Reading an antibody interface on a DUF2969 protein

The surface this antibody covers is mainly the helix at the C-terminal end of its target, a DUF2969 domain-containing protein from Lacticaseibacillus, together with nearby loop and strand residues. The binder is an Fv, made of heavy-chain (HC) and light-chain (LC) variable domains. Every structure and binding effect described here is computed, and none is measured.

Target sequence: MAKERNINITMDSVQRGGKTVSVLLDGKNEIGSIEPAGSKFAAFLIGEDAPQNFKSEDEAVNFLIAGYHLHRH

Starting binder: VH: QVQLKESGPGILQPSQTLSLTCSFSGFSLSADDVAVSWIRQPSGKGLEWLAHIFEDDFKSYNPSLKSRLKISKDTSNNQVFLKITSVDTADTATYYCVQYYEDYWGQGTSVTVSS VL: DIVLTQSPGSLAVSLGQRATISCRASESVISGGKRYLHWYQQKPGQPPKLLIYRASNRESGIPDRFSGSGSRTDFTLTINPVEADDVATYYCQQTRQPPLTFGAGTKLEIK

Predicted complex (target, then binder):
Amino acid sequence: MAKERNINITMDSVQRGGKTVSVLLDGKNEIGSIEPAGSKFAAFLIGEDAPQNFKSEDEAVNFLIAGYHLHRH
Amino acid sequence: QVQLKESGPGILQPSQTLSLTCSFSGFSLSADDVAVSWIRQPSGKGLEWLAHIFEDDFKSYNPSLKSRLKISKDTSNNQVFLKITSVDTADTATYYCVQYYEDYWGQGTSVTVSS
Amino acid sequence: DIVLTQSPGSLAVSLGQRATISCRASESVISGGKRYLHWYQQKPGQPPKLLIYRASNRESGIPDRFSGSGSRTDFTLTINPVEADDVATYYCQQTRQPPLTFGAGTKLEIK
Repeated sequence: MAKERNINITMDSVQRGGKTVSVLLDGKNEIGSIEPAGSKFAAFLIGEDAPQNFKSEDEAVNFLIAGYHLHRH
Repeated sequence: QVQLKESGPGILQPSQTLSLTCSFSGFSLSADDVAVSWIRQPSGKGLEWLAHIFEDDFKSYNPSLKSRLKISKDTSNNQVFLKITSVDTADTATYYCVQYYEDYWGQGTSVTVSS
Repeated sequence: DIVLTQSPGSLAVSLGQRATISCRASESVISGGKRYLHWYQQKPGQPPKLLIYRASNRESGIPDRFSGSGSRTDFTLTINPVEADDVATYYCQQTRQPPLTFGAGTKLEIK
């Protein structure tokens, strides 16, 4: 029986610096966050101080999930 | 030891669908931290990333090929597949499959789209 | 998309001398404090071979005459001293974000 890795990405809302921020988690581990930036969504990969902005939350979420996969090594 | 081998049609005509298979050994898509990428190189030119698929079925595609790309896997048979629809002569290249994390490359398979 | 601009396009260097190849990224390739910029060597009829990963780390089996350095966007591959076996095309690649992209390549020749 092959062992399968269970990557379970979930999203939660938290308060940070007076803002509501969406955080993406793999289990307990935060992999990135999204916050409003006017009409756009600012996505922060974990450990980064500058965001990338997206027109939709779905695009921001996909960007964070992609970075998480690409940078696991 | 890790090995990857690409297979494809060799030659096809414009508007057809290019189907490529990556058959590999020495790793499994049921293991942790495994991914396969497709990269192509026209003769005498540079490298272009096309798509990747991870063990958890996460996929990304190069947007420059629009929605012409489809990647999939067969974990039990150690295979990854790439389809490129509506090919034209610009799709003529050597196609490589690559184990992303460990950077093992197949030998490449040559594809010619002849008018 | 992160565009990688390599310079020069071709380079001729005498045996025993230093070769320097540049790769400039249109935006930062840093994530989590790591630089996701890699260098490949490709000889005719072969797939690319990884030399340097994450800007400055030599891949296993790569001689120490290959080295990499760089900042957020400006990266250098150095080959010192150049040997006859180094005649190849060299590519930089970024894996910070999709689409994964490569530089256009630099051909190294012995003069």

Numbering runs sequentially along each chain. Binder residues carry HC or LC, and unlabelled residues are the target's. At the outset, the HC loops meet R5 and the stretch from I65 to H73, while the LC loops gather around E48, L70 and H71. Each mutant is built on and compared with the reference, the best design so far.

The variant with HC F58T, HC Y101H and LC Y36I is predicted to bind the target worse. HC T58 still touches I65 and A66 but not H69. HC H101 keeps H73 but loses the tyrosine's hydrogen bonds to H69 and R72, and LC I36 lets go of H71. Smaller side chains probably cover the helix less well, though no replacement can be singled out.

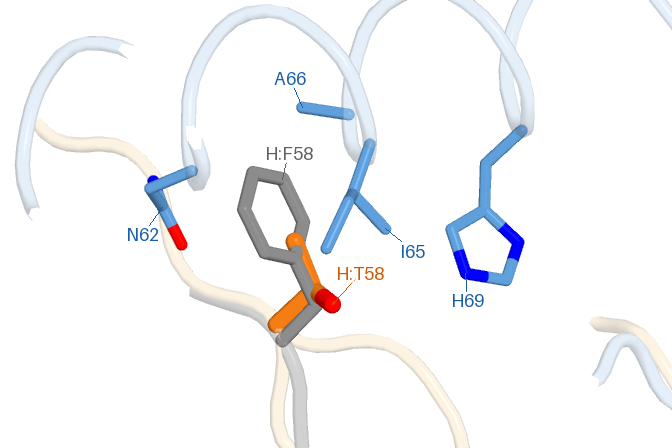
HC F58T near N62, I65, A66 and H69, with the old binder laid onto the new pose; old side chains are gray, new ones orange and target residues blue. Only one of the repeated predictions is pictured each time, with dashes for its possible hydrogen bonds; only those that persist from model to model count as bonds in the text.

With HC S30E, HC D32Q and LC K34S, the predicted strength of binding stays about the same. HC Q32 remains against R5 without the aspartate's salt bridge, and the other two positions give up only glancing contacts. That salt bridge seems dispensable, as exposed ion pairs often are.

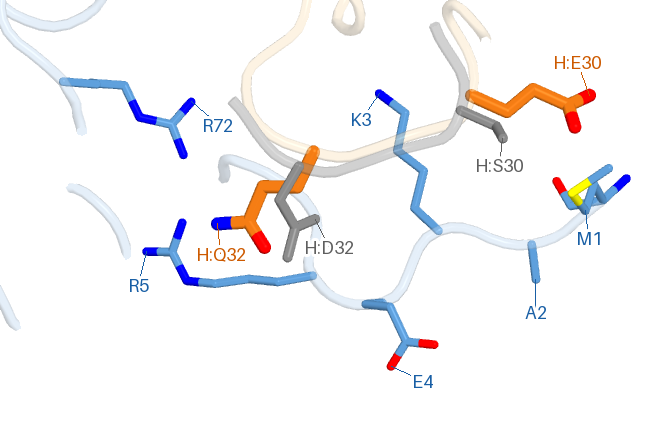
HC D32Q and HC S30E beside the target's M1 to R5 and R72.

Together, HC D33L, HC Y101S and LC R54H reduce predicted affinity. HC L33 touches R72 but cannot pair with its charge, HC S101 only grazes H73, and LC H54 drops the arginine's hydrogen bond to the H73 backbone. Neighbors pick up contacts with H73, apparently too little to compensate.

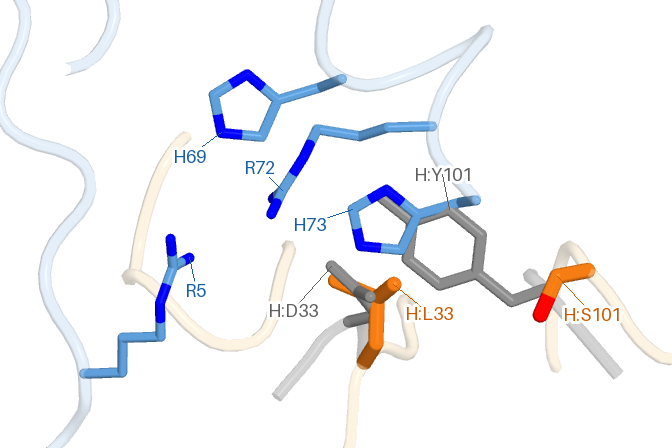
HC D33L and HC Y101S with R5, H69, R72 and H73.

According to the prediction, LC I30Y, LC G32A and LC Y36W leave the binder about as good at holding the target. The first two stay at the fringe, near E48. LC W36 preserves the contact with H71 and extends to H73, suggesting that another large ring can serve here.

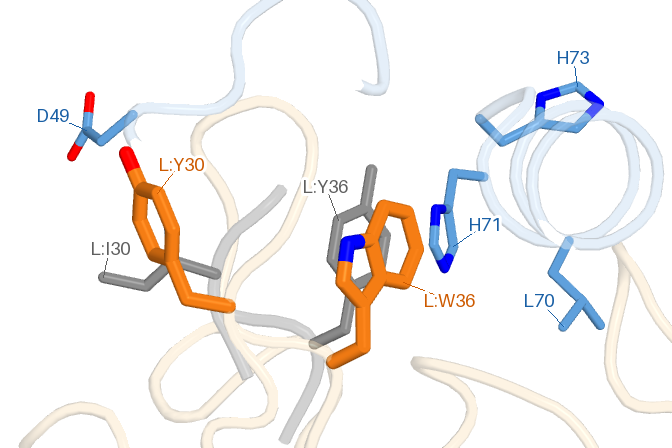
LC Y36W and LC I30Y with D49, L70, H71 and H73.

For HC S30K, HC H52P and HC E55W, the computed result is tighter binding. HC K30 merely brushes K3 and E4, and HC P52 gives up the histidine's contact with L70. HC W55 trades a salt bridge to R72 for contact with I7, H69 and R72, plus a hydrogen bond to the R5 backbone. A broad ring bridging the N-terminal segment and the helix is a plausible source of the gain, though it is not tested alone. This mutant becomes the reference.

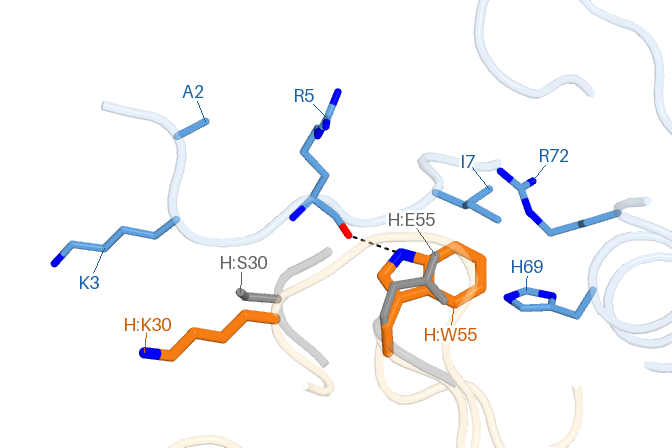
HC E55W and HC S30K with A2, K3, R5, I7, H69 and R72.

When HC D56Y, LC E27N and LC L100V enter the reference, predicted binding improves. HC Y56 retains the aspartate's hydrogen bond to H69 and now lies against I7, adding nonpolar surface. LC N27 loses a hydrogen bond to Q52, while LC V100 still meets L70. Elsewhere, HC W55 releases R5 and R72, HC S60 and the HC K59 backbone hydrogen-bond to N62, and framework residue HC K66 pairs with E59. The gain may therefore be spread along the helix. All three replacements are carried into the new reference.

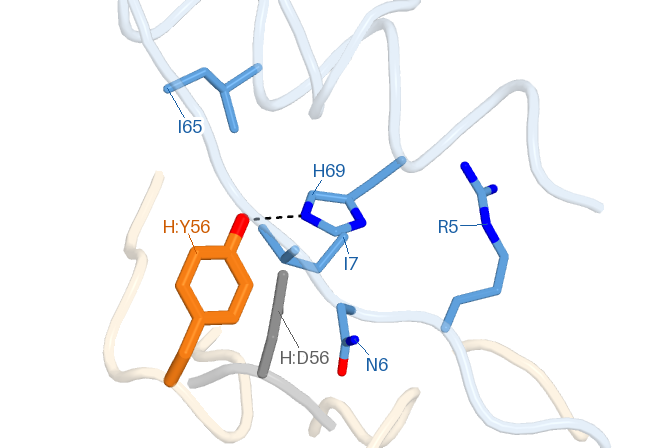
HC D56Y with R5, N6, I7, I65 and H69.

The variant with HC F54S, HC F58Y and HC Y100R is expected to bind far worse. HC S54 leaves H69, HC Y58 keeps I65 and A66 but loses N62 and H69, and HC R100 leaves L70. The polar links to N62 and E59 also thin out. Added polarity probably suits this largely nonpolar helix face poorly.

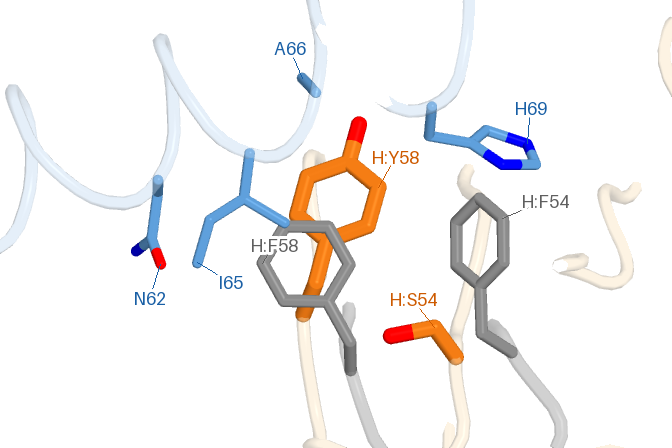
HC F58Y and HC F54S with N62, I65, A66 and H69.

With HC Y101L, LC Y36T and LC R54S, the modelled strength of binding shrinks. HC L101 holds on to H73 but lacks the tyrosine's hydrogen bond to H69. The shorter LC side chains lose H71 and the H73 backbone, respectively. LC S31 picks up H71, yet seems a poor substitute for a ring.

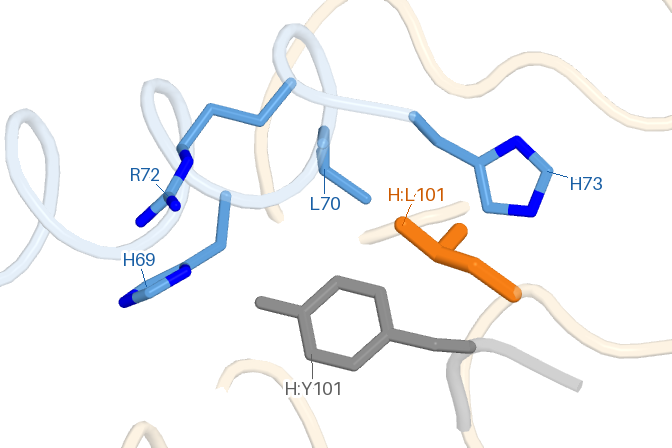
HC Y101L with H69, L70, R72 and H73.

The combination of HC F54A, HC W55Q and HC Y101L sharply reduces predicted affinity. HC A54 still touches H69, but with little surface to offer. HC Q55 leaves H69 for backbone hydrogen bonds to R5 and I7, and both HC L101 and the unchanged HC Y56 lose H69 too. The new hydrogen bonds apparently cannot replace the aromatic enclosure of this histidine.

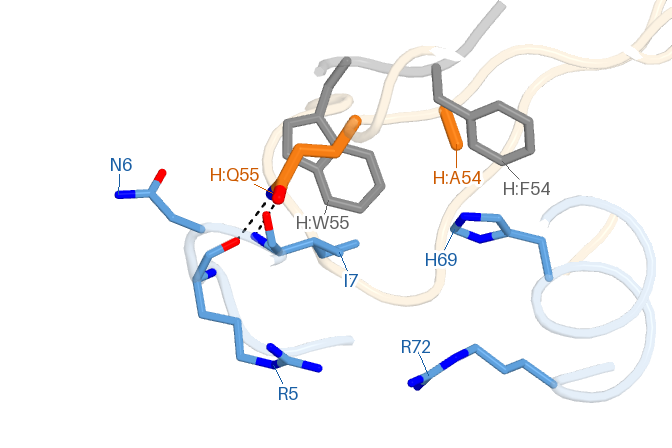
HC W55Q and HC F54A with R5, N6, I7, H69 and R72.

By prediction, HC D32Y, HC F54Q and HC Y100F make the binder much worse at holding the target. HC Y32 gains contact with R5, I7 and R72, and HC F100 keeps L70 and adds H73. However, HC Q54 loses H69, as do HC Y56 and HC F58. Gains at the edge seem to count for less than disruption at the center.

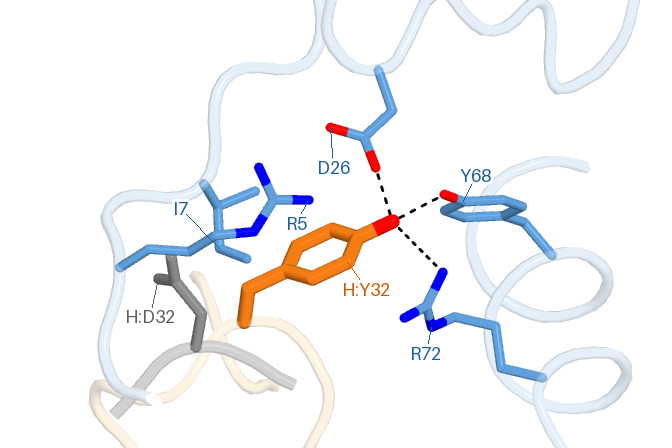
HC D32Y with R5, I7, D26, Y68 and R72, the old binder laid onto the new pose.

For HC F58L, LC Y36F and LC T95K, the calculation gives much weaker binding. HC L58 retains N62 and I65 but not A66 or H69, and HC W55 also slips off H69. LC F36 still touches H71 but has no hydroxyl to bond with its backbone. LC K95 meets L70 as threonine does. Even conservative replacements may cost reach or a well-placed hydrogen bond, and burying lysine could add a penalty.

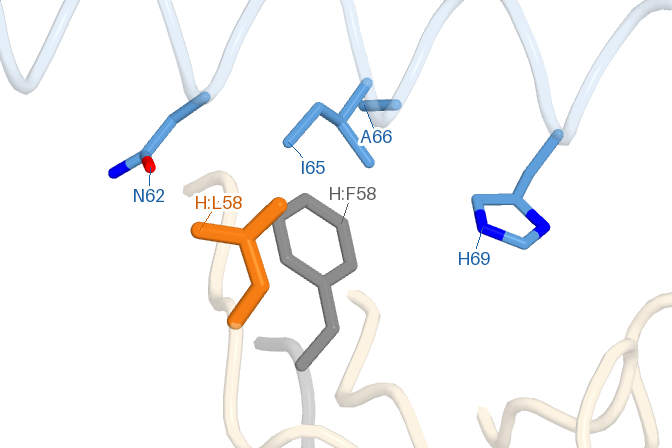
HC F58L with N62, I65, A66 and H69.

When HC D33E, HC Y56L and HC Y100L are introduced, predicted binding declines steeply. HC E33 keeps its charge but exchanges the R72 salt bridge for contacts with N6 and I7. HC L56 loses I7 and H69, and HC L100 loses L70. Matching charge or hydrophobicity seems insufficient when shape changes.

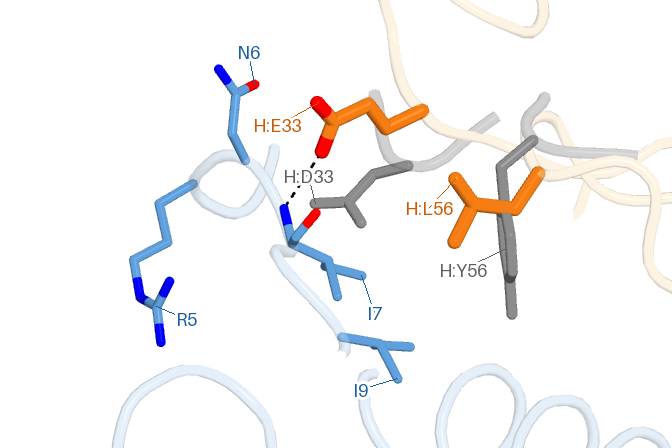
HC D33E and HC Y56L with R5, N6, I7 and I9, the old binder laid onto the new pose.

The mutant with HC S60K, HC Y101R and LC R96G is predicted to bind less well. HC K60 keeps the hydrogen bond to N62 and adds A66. HC R101 trades its bond to H69 for one to the R72 backbone, bringing two positive charges close. LC G96 preserves the backbone bond to H71 but forfeits the E48 salt bridge. Either electrostatic change could contribute.

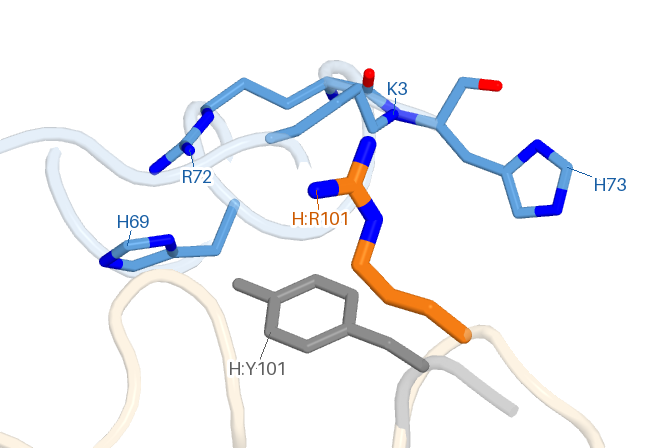
HC Y101R with K3, H69, R72 and H73.

With HC Y100D, HC Y101G and LC Y36I, computed binding weakens. HC D100 loses L70, HC G101 loses H69 and only skims H73, and LC I36 loses H71. Removing these tyrosines probably leaves the end of the helix poorly covered.

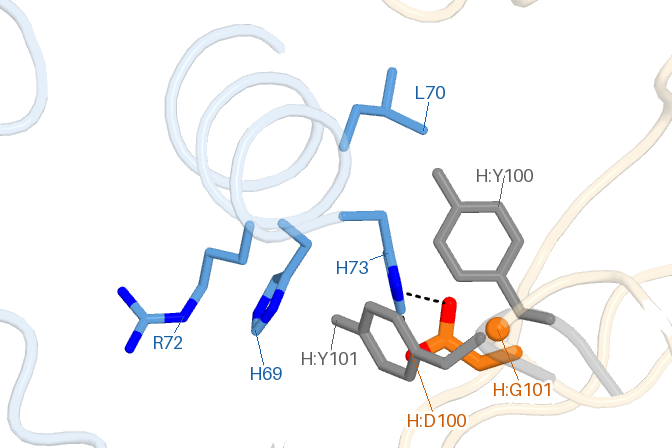
HC Y101G and HC Y100D with H69, L70, R72 and H73.

The set HC F54L, HC Y100I and HC Y101W is roughly neutral for predicted affinity. HC L54 maintains contact with H69, and HC W101 lies against H69 and H73 without the tyrosine's hydrogen bond, so bulk may matter most at both positions. HC I100 loses L70 and HC F58 loses H69, so neither contact alone readily explains the earlier declines.

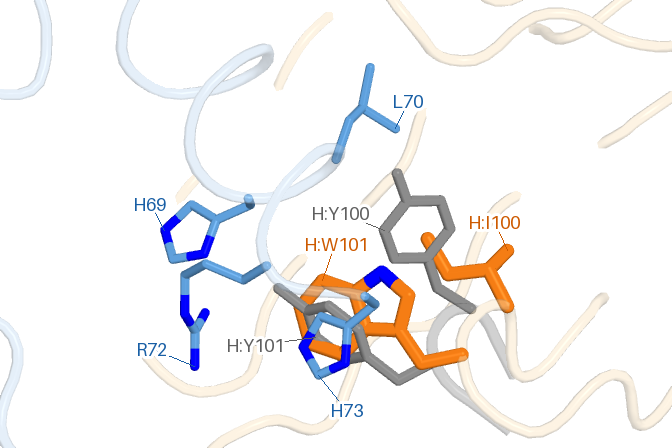
HC Y101W and HC Y100I with H69, L70, R72 and H73.

The best design overall carries HC S30K, HC H52P, HC E55W, HC D56Y, LC E27N and LC L100V. It is predicted to bind better than the start, with a confidently modelled interface.

Final binder: VH: QVQLKESGPGILQPSQTLSLTCSFSGFSLKADDVAVSWIRQPSGKGLEWLAPIFWYDFKSYNPSLKSRLKISKDTSNNQVFLKITSVDTADTATYYCVQYYEDYWGQGTSVTVSS VL: DIVLTQSPGSLAVSLGQRATISCRASNSVISGGKRYLHWYQQKPGQPPKLLIYRASNRESGIPDRFSGSGSRTDFTLTINPVEADDVATYYCQQTRQPPVTFGAGTKLEIK

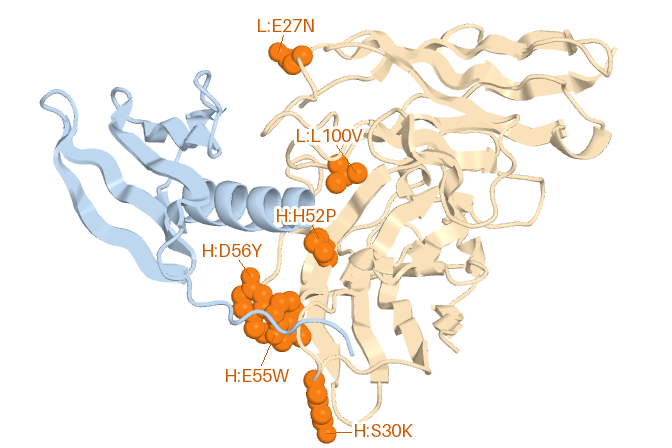
The whole final complex, with the target pale blue, the binder pale orange and side chains that differ from the start as orange spheres.

Because replacements come in groups, the preferences at single positions are inferences. The predictions favor large side chains around H69: tryptophan at HC 55 and tyrosine at HC 56, both also reaching I7, phenylalanine at HC 58, and phenylalanine or leucine at HC 54. They favor tyrosine or tryptophan at HC 101 and LC 36, covering H73 and H71. L70 sits among LC T95, LC P98, LC V100 and HC Y100, the last of which can be isoleucine in at least one combination.

Around this core, the favored design keeps HC D33 opposite R72, LC R96 opposite E48, HC K66 opposite E59, HC S60 beside N62 and LC R54 at the H73 backbone. The predictions argue against small or polar side chains at HC 54, non-aromatic ones at HC 101 or LC 36, charge at HC 100, and peripheral contacts gained at the cost of the enclosure around H69.